# Design review: a minibinder against enterobactin synthase component D

The target was enterobactin synthase component D from Enterobacteriaceae.

Target sequence: MFIVTDTFRDLPFIQHAEFGYLRADPALKFCRVRFARTQLQDALFNQYAVPFPSSLAGAVVKRKAEYLAGRICAHYLLRQAGCLEPVLSAADRAPVWPAGWRGSVSHSEDIAIAVVAAEADGRYPGVDIEHLQPGVMLESADMFVSKTEQALLSCCGLDMEWALLLAFSAKESLFKALYPRVQQMFDFDAAAIVAVDPAKQRFTLRLNKTLSDAFAAGSPFSGEYHFSEGTVLTYLC

Starting binder sequence: ETAKELIEEFIDRIEENGGDSEELRIAVKFLRHALFKIDSGNDEWVELVKKVLEKFGDVLIENGFTEEEIKKIIEEIEEEE

Folding the sequences together gives this model.
């Protein structure tokens, strides 16, 4: 999925960072970091030039660290492209990208990832990373996939718990990719997973509902996934 | 409205109490989808919140919630239905 072109560290907070691009779409740049939550201090926001949003006032260390790590990823990518403007936060906590830029940010445990592309490239990326939590996807499947989808996932050639996590993450990636263009909220039943190709590590979602004139019911969306070290990473554009 | 306020307060408490739990992070994602259902006028938000409390109840208790608090939240969302 990713081609790593550089790595860096910025101890103690940034333990390891990878920078590069998507193999299938080199215009899409990515940054992934492992960060040390126990090393968070509020002063790090100033050191990394990340604006401290009012919504984080009083937040626990974990939440502050995740926010900071994600913005460090996003800002690193923007700066490599010559953009010095920060990624801000909307009232609904959605990232607000600088003019001319699009992106997606995700985090799980001590990992954060960002993907960025120029708006002129016509790309609307969505990315999501999730750690497998034993039993959670099996016990909660009826909350995010239909019986038809569960039948498909049970036969797609993946372990069922991993297949469910893939479907969960794929739908989160779809939400992030479509939200800027549809500007309306939609939930897990707005789309269905209709295909999984483990040989190519690809998936296909299809809309169950019309979300806008451009996104009619039945519209397909294909993406890529990658399993690594207890995680799934999904990408859609 | 009052239903959104109840769910937003519940999310805030989970994020305050359960900061290290990735399982509760997943629970919060489902709760944000319940907010989407309220905004779209989909009455299924009550069932979704009840499922969250059922499926994630044990981890909620492990992270500072009591059975009484969970029961009270259920009663409050049923009154909003």
């Amino acid at each position: 999925m990713f081609i790593v072109t550089d790595t860096f560290r910025d101890l103690p907070f940034i333990q390891h960072a990878e920078f590069g691009y998507l193999r299938a779409d080199p215009a899409l740049k990515f940054c992934r970091v492992r960060f040390a939550r126990t090393q968070l201090q509020d002063a790090l926001f100033n050191q990394y030039a990340v604006p401290f949003p009012s919504s984080l006032a009083g937040a626990v260390v974990k939440r502050k660290a995740e926010y900071l790590a994600g913005r460090i990823c996003a800002h690193y990518l923007l700066r490599q492209a010559g953009c010095l403007e920060p990624v801000l936060s909307a009232a609904d906590r959605a990232p607000v990208w600088p003019a001319g830029w699009r992106g997606s940010v995700s985090h799980s445990e001590d990992i954060a990832i960002a993907v960025v592309a120029a708006e002129a490239d016509g790309r609307y990326p969505g990315v999501d990373i999730e750690h497998l939590q034993p039993g959670v996807m099996l016990e909660s499947a009826d909350m995010f996939v239909s019986k038809t989808e569960q039948a498909l996932l049970s036969c797609c050639g993946l372990d069922m718990e991993w297949a469910l996590l893939l479907a969960f993450s794929a739908k989160e990636s779809l939400f992030k990719a479509l939200y800027p263009r549809v500007q309306q909220m939609f939930d897990f039943d707005a789309a269905a997973i209709v295909a999984v190709d483990p040989a190519k590590q690809r998936f296909t979602l299809r809309l169950n509902k019309t979300l806008s004139d451009a996104f009619a019911a039945g519209s397909p969306f294909s993406g890529e996934y990658h399993f690594s070290e207890g995680t799934v990473l999904t990408y859609l554009c | 409205e009052t239903a959104k306020e109840l769910i937003e307060e519940f999310i805030d408490r989970i994020e305050e109490n359960g900061g290290d739990s990735e399982e509760l992070r997943i629970a919060v994602k489902f709760l944000r989808h319940a907010l989407f259902k309220i905004d779209s006028g989909n009455d299924e938000w009550v069932e979704l919140v009840k499922k969250v409390l059922e499926k994630f109840g044990d981890v909620l208790i492990e992270n500072g919630f009591t059975e009484e608090e969970i029961k009270k939240i259920i009663e409050e969302i049923e009154e909003e239905e």

Every structure and effect reported here came from a computer model's assessment of the interface, not from measurement.

## 1. L48→Y

The L48→Y variant's predicted grip on the target was tighter than the starting design's. On the binder's third helix, leucine had only grazed target M143. Tyrosine lay against that methionine and hydrogen-bonded to its backbone, so its longer reach and polar tip probably explained the gain. This variant became the parent, the design on which further substitutions were made.

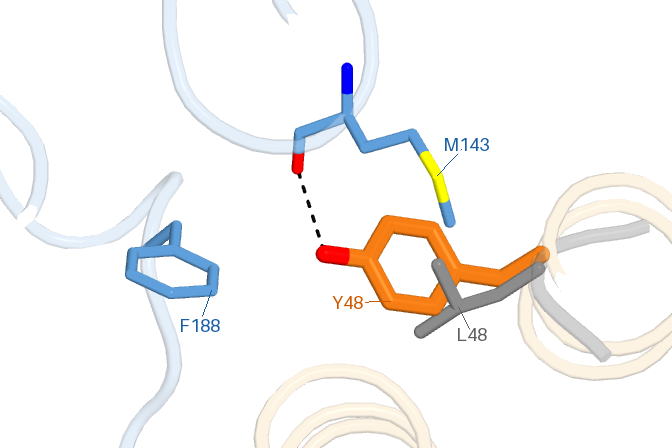
L48→Y beside target M143 and F188, with the old side chain in gray, the new one in orange and target residues in blue. In every panel, a dashed line is a polar contact in that particular model; the text counts only contacts that most of the models share.

## 2. E15→W

For E15→W, the computed binding verdict was neutral, and the parent stayed. The first-helix glutamate had formed salt bridges with target R63 and R93, whereas tryptophan rested against R63. Contact between the ring and the arginine may have made up for the lost charge pairs.

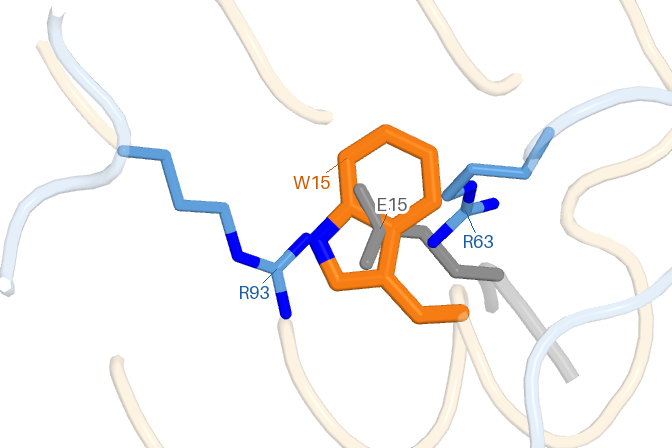
E15→W with target R63 and R93.

## 3. E22→K + F36→H

Modelling placed E22→K + F36→H level with the parent, and neither second-helix substitution was kept. Reversing the charge at binder position 22 exchanged a salt bridge with target K62 for one with E109, suggesting that this mixed patch could accommodate either sign. Histidine kept the phenylalanine's contacts with target M185, F186 and D187, adding F175 and a hydrogen bond to the F186 backbone.

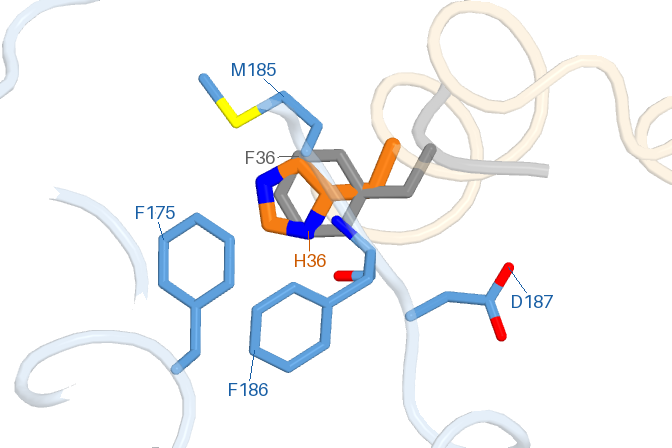
F36→H among target F175, M185, F186 and D187.

## 4. H33→N + F36→A

With H33→N + F36→A, the design was predicted to rank above the parent as a binder. Asparagine gave up the histidine's hydrogen bond to target E172 but still met D187 and F188 and bonded to the F188 backbone. Alanine touched target M185, F186 and D187, as phenylalanine had, while binder K51 lost its salt bridge to target D142. These contacts did not explain the gain, and neither substitution was tested alone. Both were carried forward.

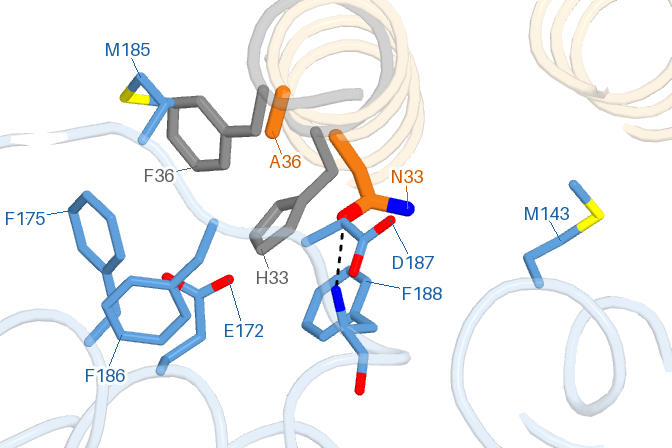
H33→N + F36→A near target E172, M185, F186, D187 and F188.

## 5. E22→D + I26→G

In the computational screen, E22→D + I26→G was predicted to weaken binding greatly, and the parent was retained. On the second helix, E22 had paired with target K62, and I26 had sat against target Q133, V136 and M137. The variant could not be placed reliably, so its contacts were unknown. Glycine removes a hydrophobic side chain and tends to destabilize helices, a plausible cause, although the shorter acid may have contributed.

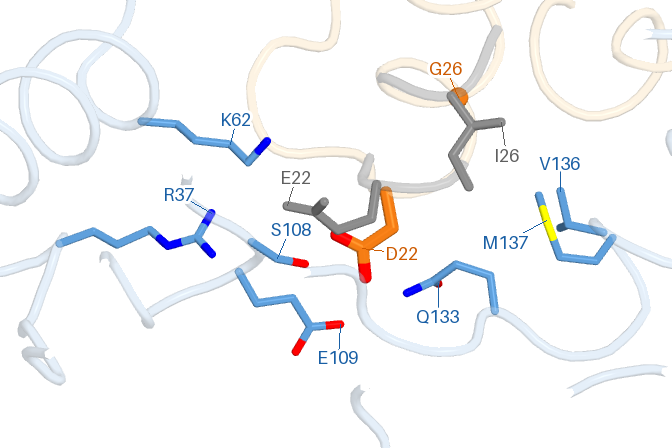
E22→D + I26→G laid onto the parent's pose, near target K62, E109, Q133, V136 and M137.

## 6. E15→Q + F56→Y

The E15→Q + F56→Y variant's modelled grip was looser than the parent's, so it was dropped. Glutamine replaced a salt bridge to target R93 with glancing contact at R63 and R93. On the third helix, F56 had leaned on target V136, whereas tyrosine hydrogen-bonded to S140. Binder D20 also lost its pairing with target R37. Since position 15 had already tolerated tryptophan, the lost hydrophobic contact at 56 was the likelier cause, though it was not isolated.

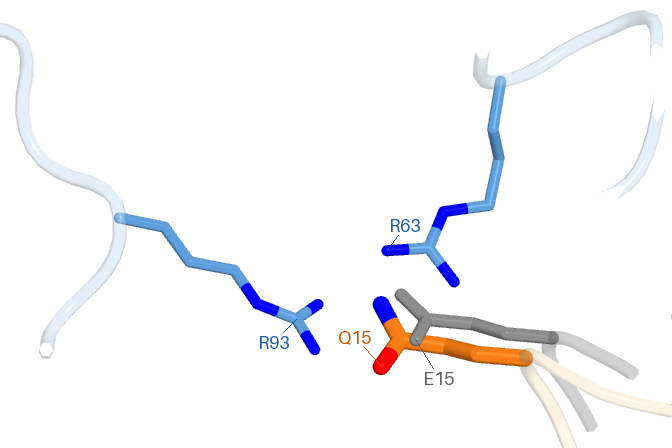
E15→Q beside target R63 and R93.

## 7. E22→Q + R25→Q + A36→L

For E22→Q + R25→Q + A36→L, the predicted binding verdict was unfavorable, and the parent stood. The glutamines removed two second-helix salt bridges, from E22 to target K62 and from R25 to target E130. Leucine reached only the residues alanine already touched, and neighboring binder K37 lost its salt bridge to target D187. The combined loss of charge pairs may have mattered, but no single substitution could be blamed.

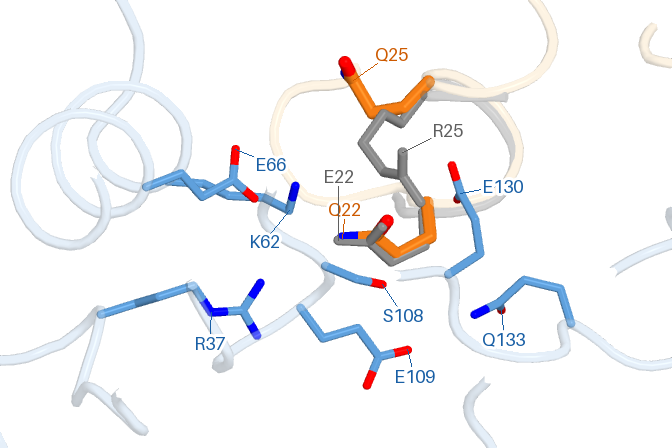
E22→Q + R25→Q near target K62, E66, E109, E130 and Q133.

## 8. E15→L

Modelling of E15→L against the target put it level with the parent, so glutamate stayed. Leucine traded the salt bridge with target R93 for contact with R63, and binder D20 gained a backbone hydrogen bond to target K62. As with tryptophan, the result suggested that position 15 did not need a negative charge.

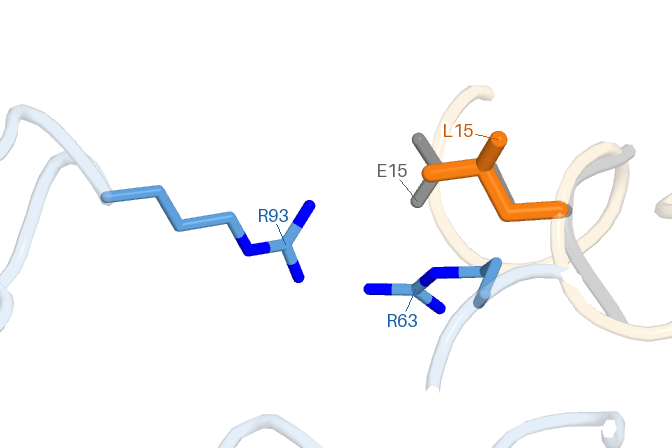
E15→L with target R63 and R93.

## 9. K55→V

With K55→V, the design was expected to bind about as well as the parent, and the substitution was not kept. The third-helix lysine had paired with target D142, bonded to the E139 backbone and touched S140 and M143. Valine met only E139. New contacts elsewhere, including binder V52 with target M143 and binder K29 with target E172, may have offset the losses.

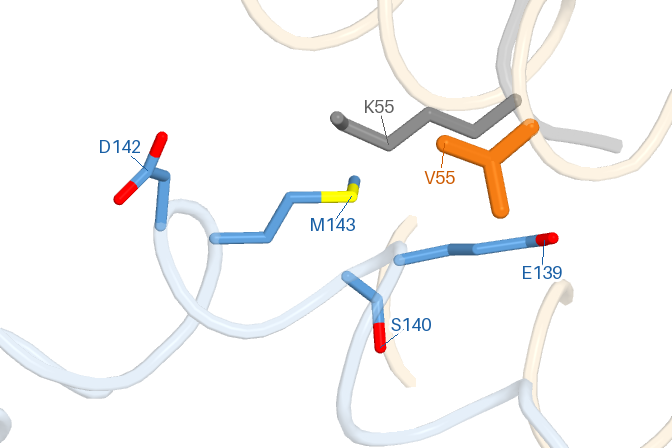
K55→V beside target E139, S140, D142 and M143.

## 10. D12→E + D20→E + K55→V

The screen predicted that D12→E + D20→E + K55→V would leave binding unchanged, and the parent remained. On the first helix, position 12 lost its faint contact with target R93. In the following loop, position 20 exchanged a salt bridge with target R37 for contact with K62. Valine again met only target E139. Neither the D20 nor the K55 salt bridge appeared essential.

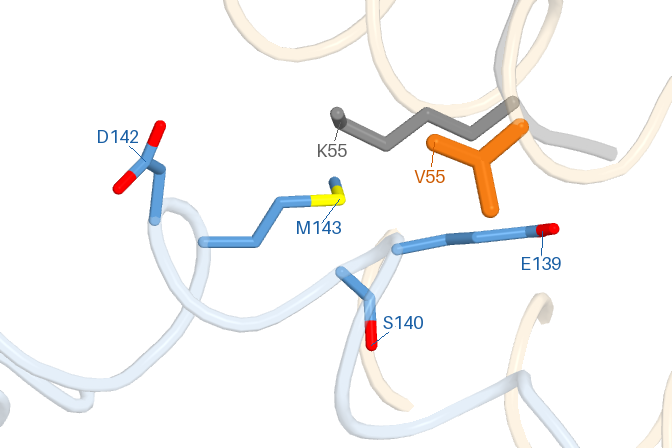
K55→V in the triple variant, with target E139, S140, D142 and M143.

## 11. N17→K + I26→F + A36→R

The N17→K + I26→F + A36→R variant's predicted grip was tighter than the parent's. Phenylalanine kept the isoleucine's contacts with target Q133, V136 and M137 and extended to L165 and F168, apparently filling more of a hydrophobic patch. Arginine gave up the alanine's contact with target M185, kept F186 and D187, and added F175 and a salt bridge to E172. Its long stem and charged tip seemed suited to an aromatic surface beside an acid.

Position 17, on the first helix, made no lasting target contact before or after. The other two substitutions were therefore the likelier contributors, though their effects were not separated. All three entered the new parent.

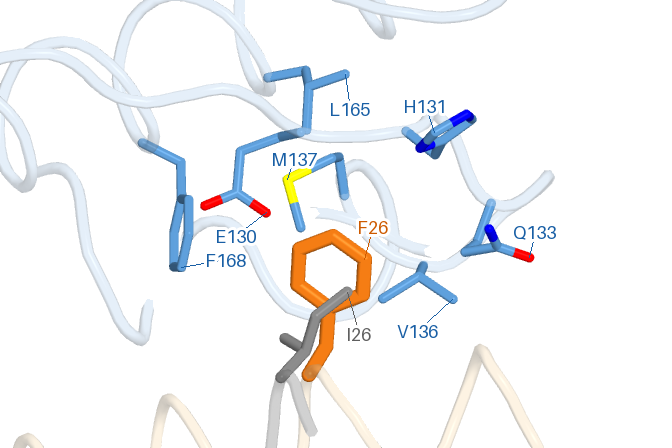
I26→F among target Q133, V136, M137, L165 and F168.

## 12. T2→S

For T2→S, the computed binding verdict was neutral, and threonine was retained. Neither side chain, at the start of the first helix, had a stable contact with the target, which probably explained the lack of effect.

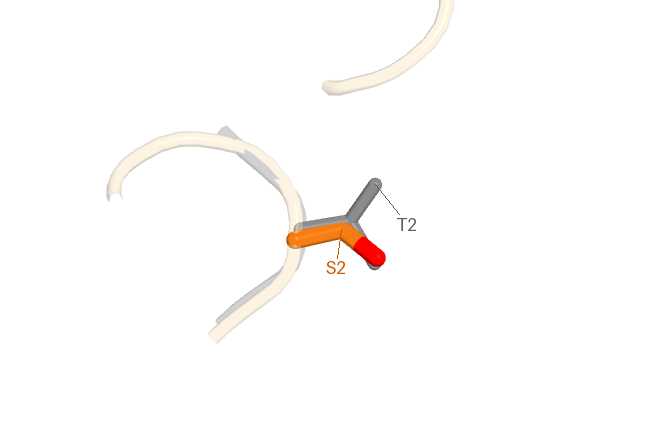
T2→S, with no target residue close enough to be drawn.

## 13. F26→N + K29→Y + N33→L

Modelling placed F26→N + K29→Y + N33→L far below the parent, and the variant was discarded. Asparagine kept only target V136 from the phenylalanine's broad patch. Tyrosine lost the lysine's salt bridge to target E130 and contact with F168, settling against Q133, V136 and S140. Leucine touched target M143, F168 and F188 but lacked the hydrogen bond to the F188 backbone.

The binder also shifted, and its E8 and D12 formed new salt bridges with target R93 and R63. Changing three successive turns of the second helix probably disrupted the central fit beyond what those bridges could repay.

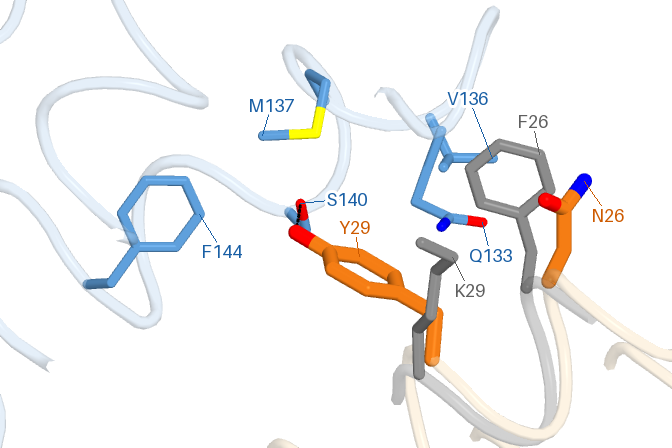
F26→N + K29→Y near target Q133, V136, M137, S140 and F144, with the parent laid onto the new pose.

## 14. E22→A + F26→Y + N42→D

With E22→A + F26→Y + N42→D, predicted binding ranked alongside that of the parent, which was kept. Tyrosine preserved the phenylalanine's contacts and added hydrogen bonds to target E130 and the H131 backbone. Alanine lost the salt bridge to target K62. At binder loop position 42, aspartate replaced hydrogen bonds to target D187 and D189 with a negative charge close to both. Gains and losses may have cancelled.

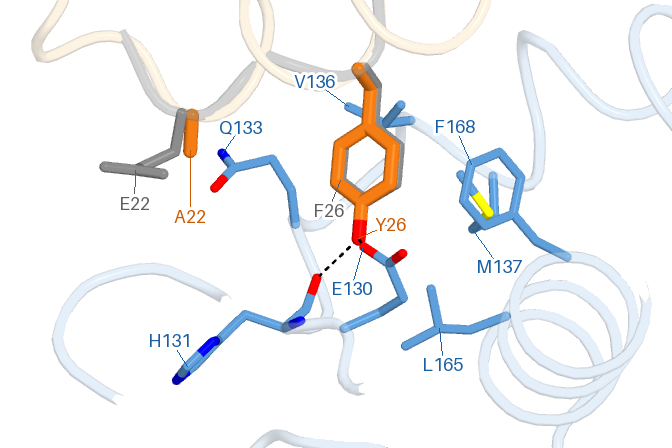
F26→Y + E22→A near target E130, H131, Q133, V136 and F168.

## 15. D12→E + R25→F

In the screen, D12→E + R25→F was predicted to leave binding unchanged, and neither substitution was adopted. Position 12 had no lasting target contact in either form. Phenylalanine stayed against target K62, shedding both the arginine's repulsion from that lysine and its salt bridge to target E66, possibly an even trade. Binder G19 and E22 also lost their bonds to K62.

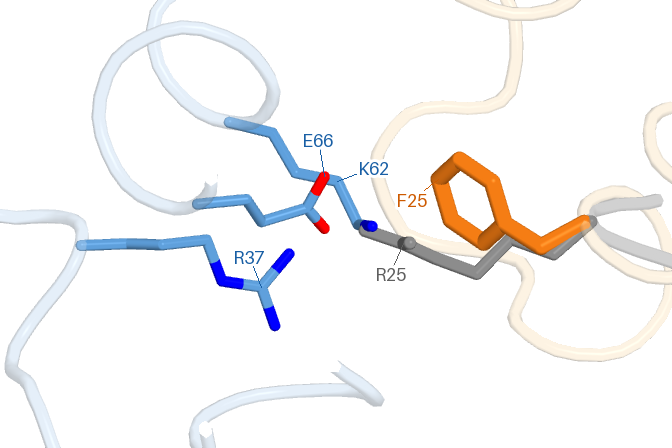
R25→F beside target R37, K62 and E66.

## The final design and what the target favored

The best design was variant 11, which differed from the start by N17→K + I26→F + H33→N + F36→R + L48→Y. Its predicted binding was far better than the starting design's, and its interface was modelled with confidence.

Final binder sequence: ETAKELIEEFIDRIEEKGGDSEELRFAVKFLRNALRKIDSGNDEWVEYVKKVLEKFGDVLIENGFTEEEIKKIIEEIEEEE

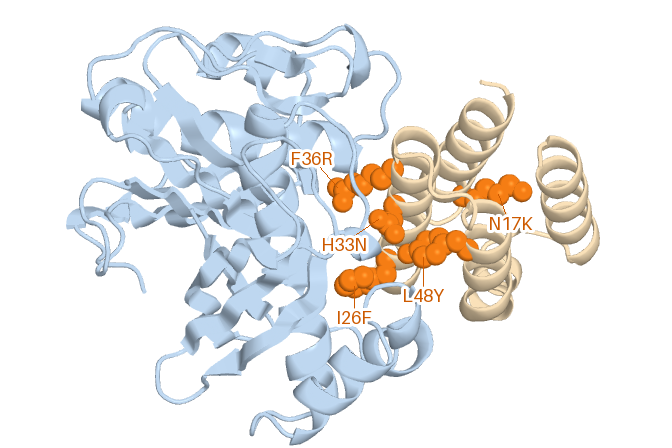
The whole final complex, with the target in pale blue, the binder in pale orange and side chains that differ from the start as orange spheres.

The predictions favored a second helix with a large hydrophobic residue at 26, where phenylalanine and tyrosine both reached target L165 and F168. Beside it, binder F30, never varied, lay against target M143, F144, F168 and F188. The best combination also had asparagine at 33, bonding to the target's F188 backbone, and arginine at 36, pairing with target E172, although position 36 accepted quite different side chains. These preferences came from combined substitutions. The only isolated gain was tyrosine at 48 on the third helix, which offered target M143 both a ring and a hydrogen bond.

Binder positions 2, 12, 15, 20 and 55 tolerated changes without predicted benefit, and individual salt bridges were often dispensable. The predictions disfavored combinations that put a small residue at 26, replaced 26, 29 and 33 together, drew residue 56 off target V136, or removed several second-helix salt bridges at once.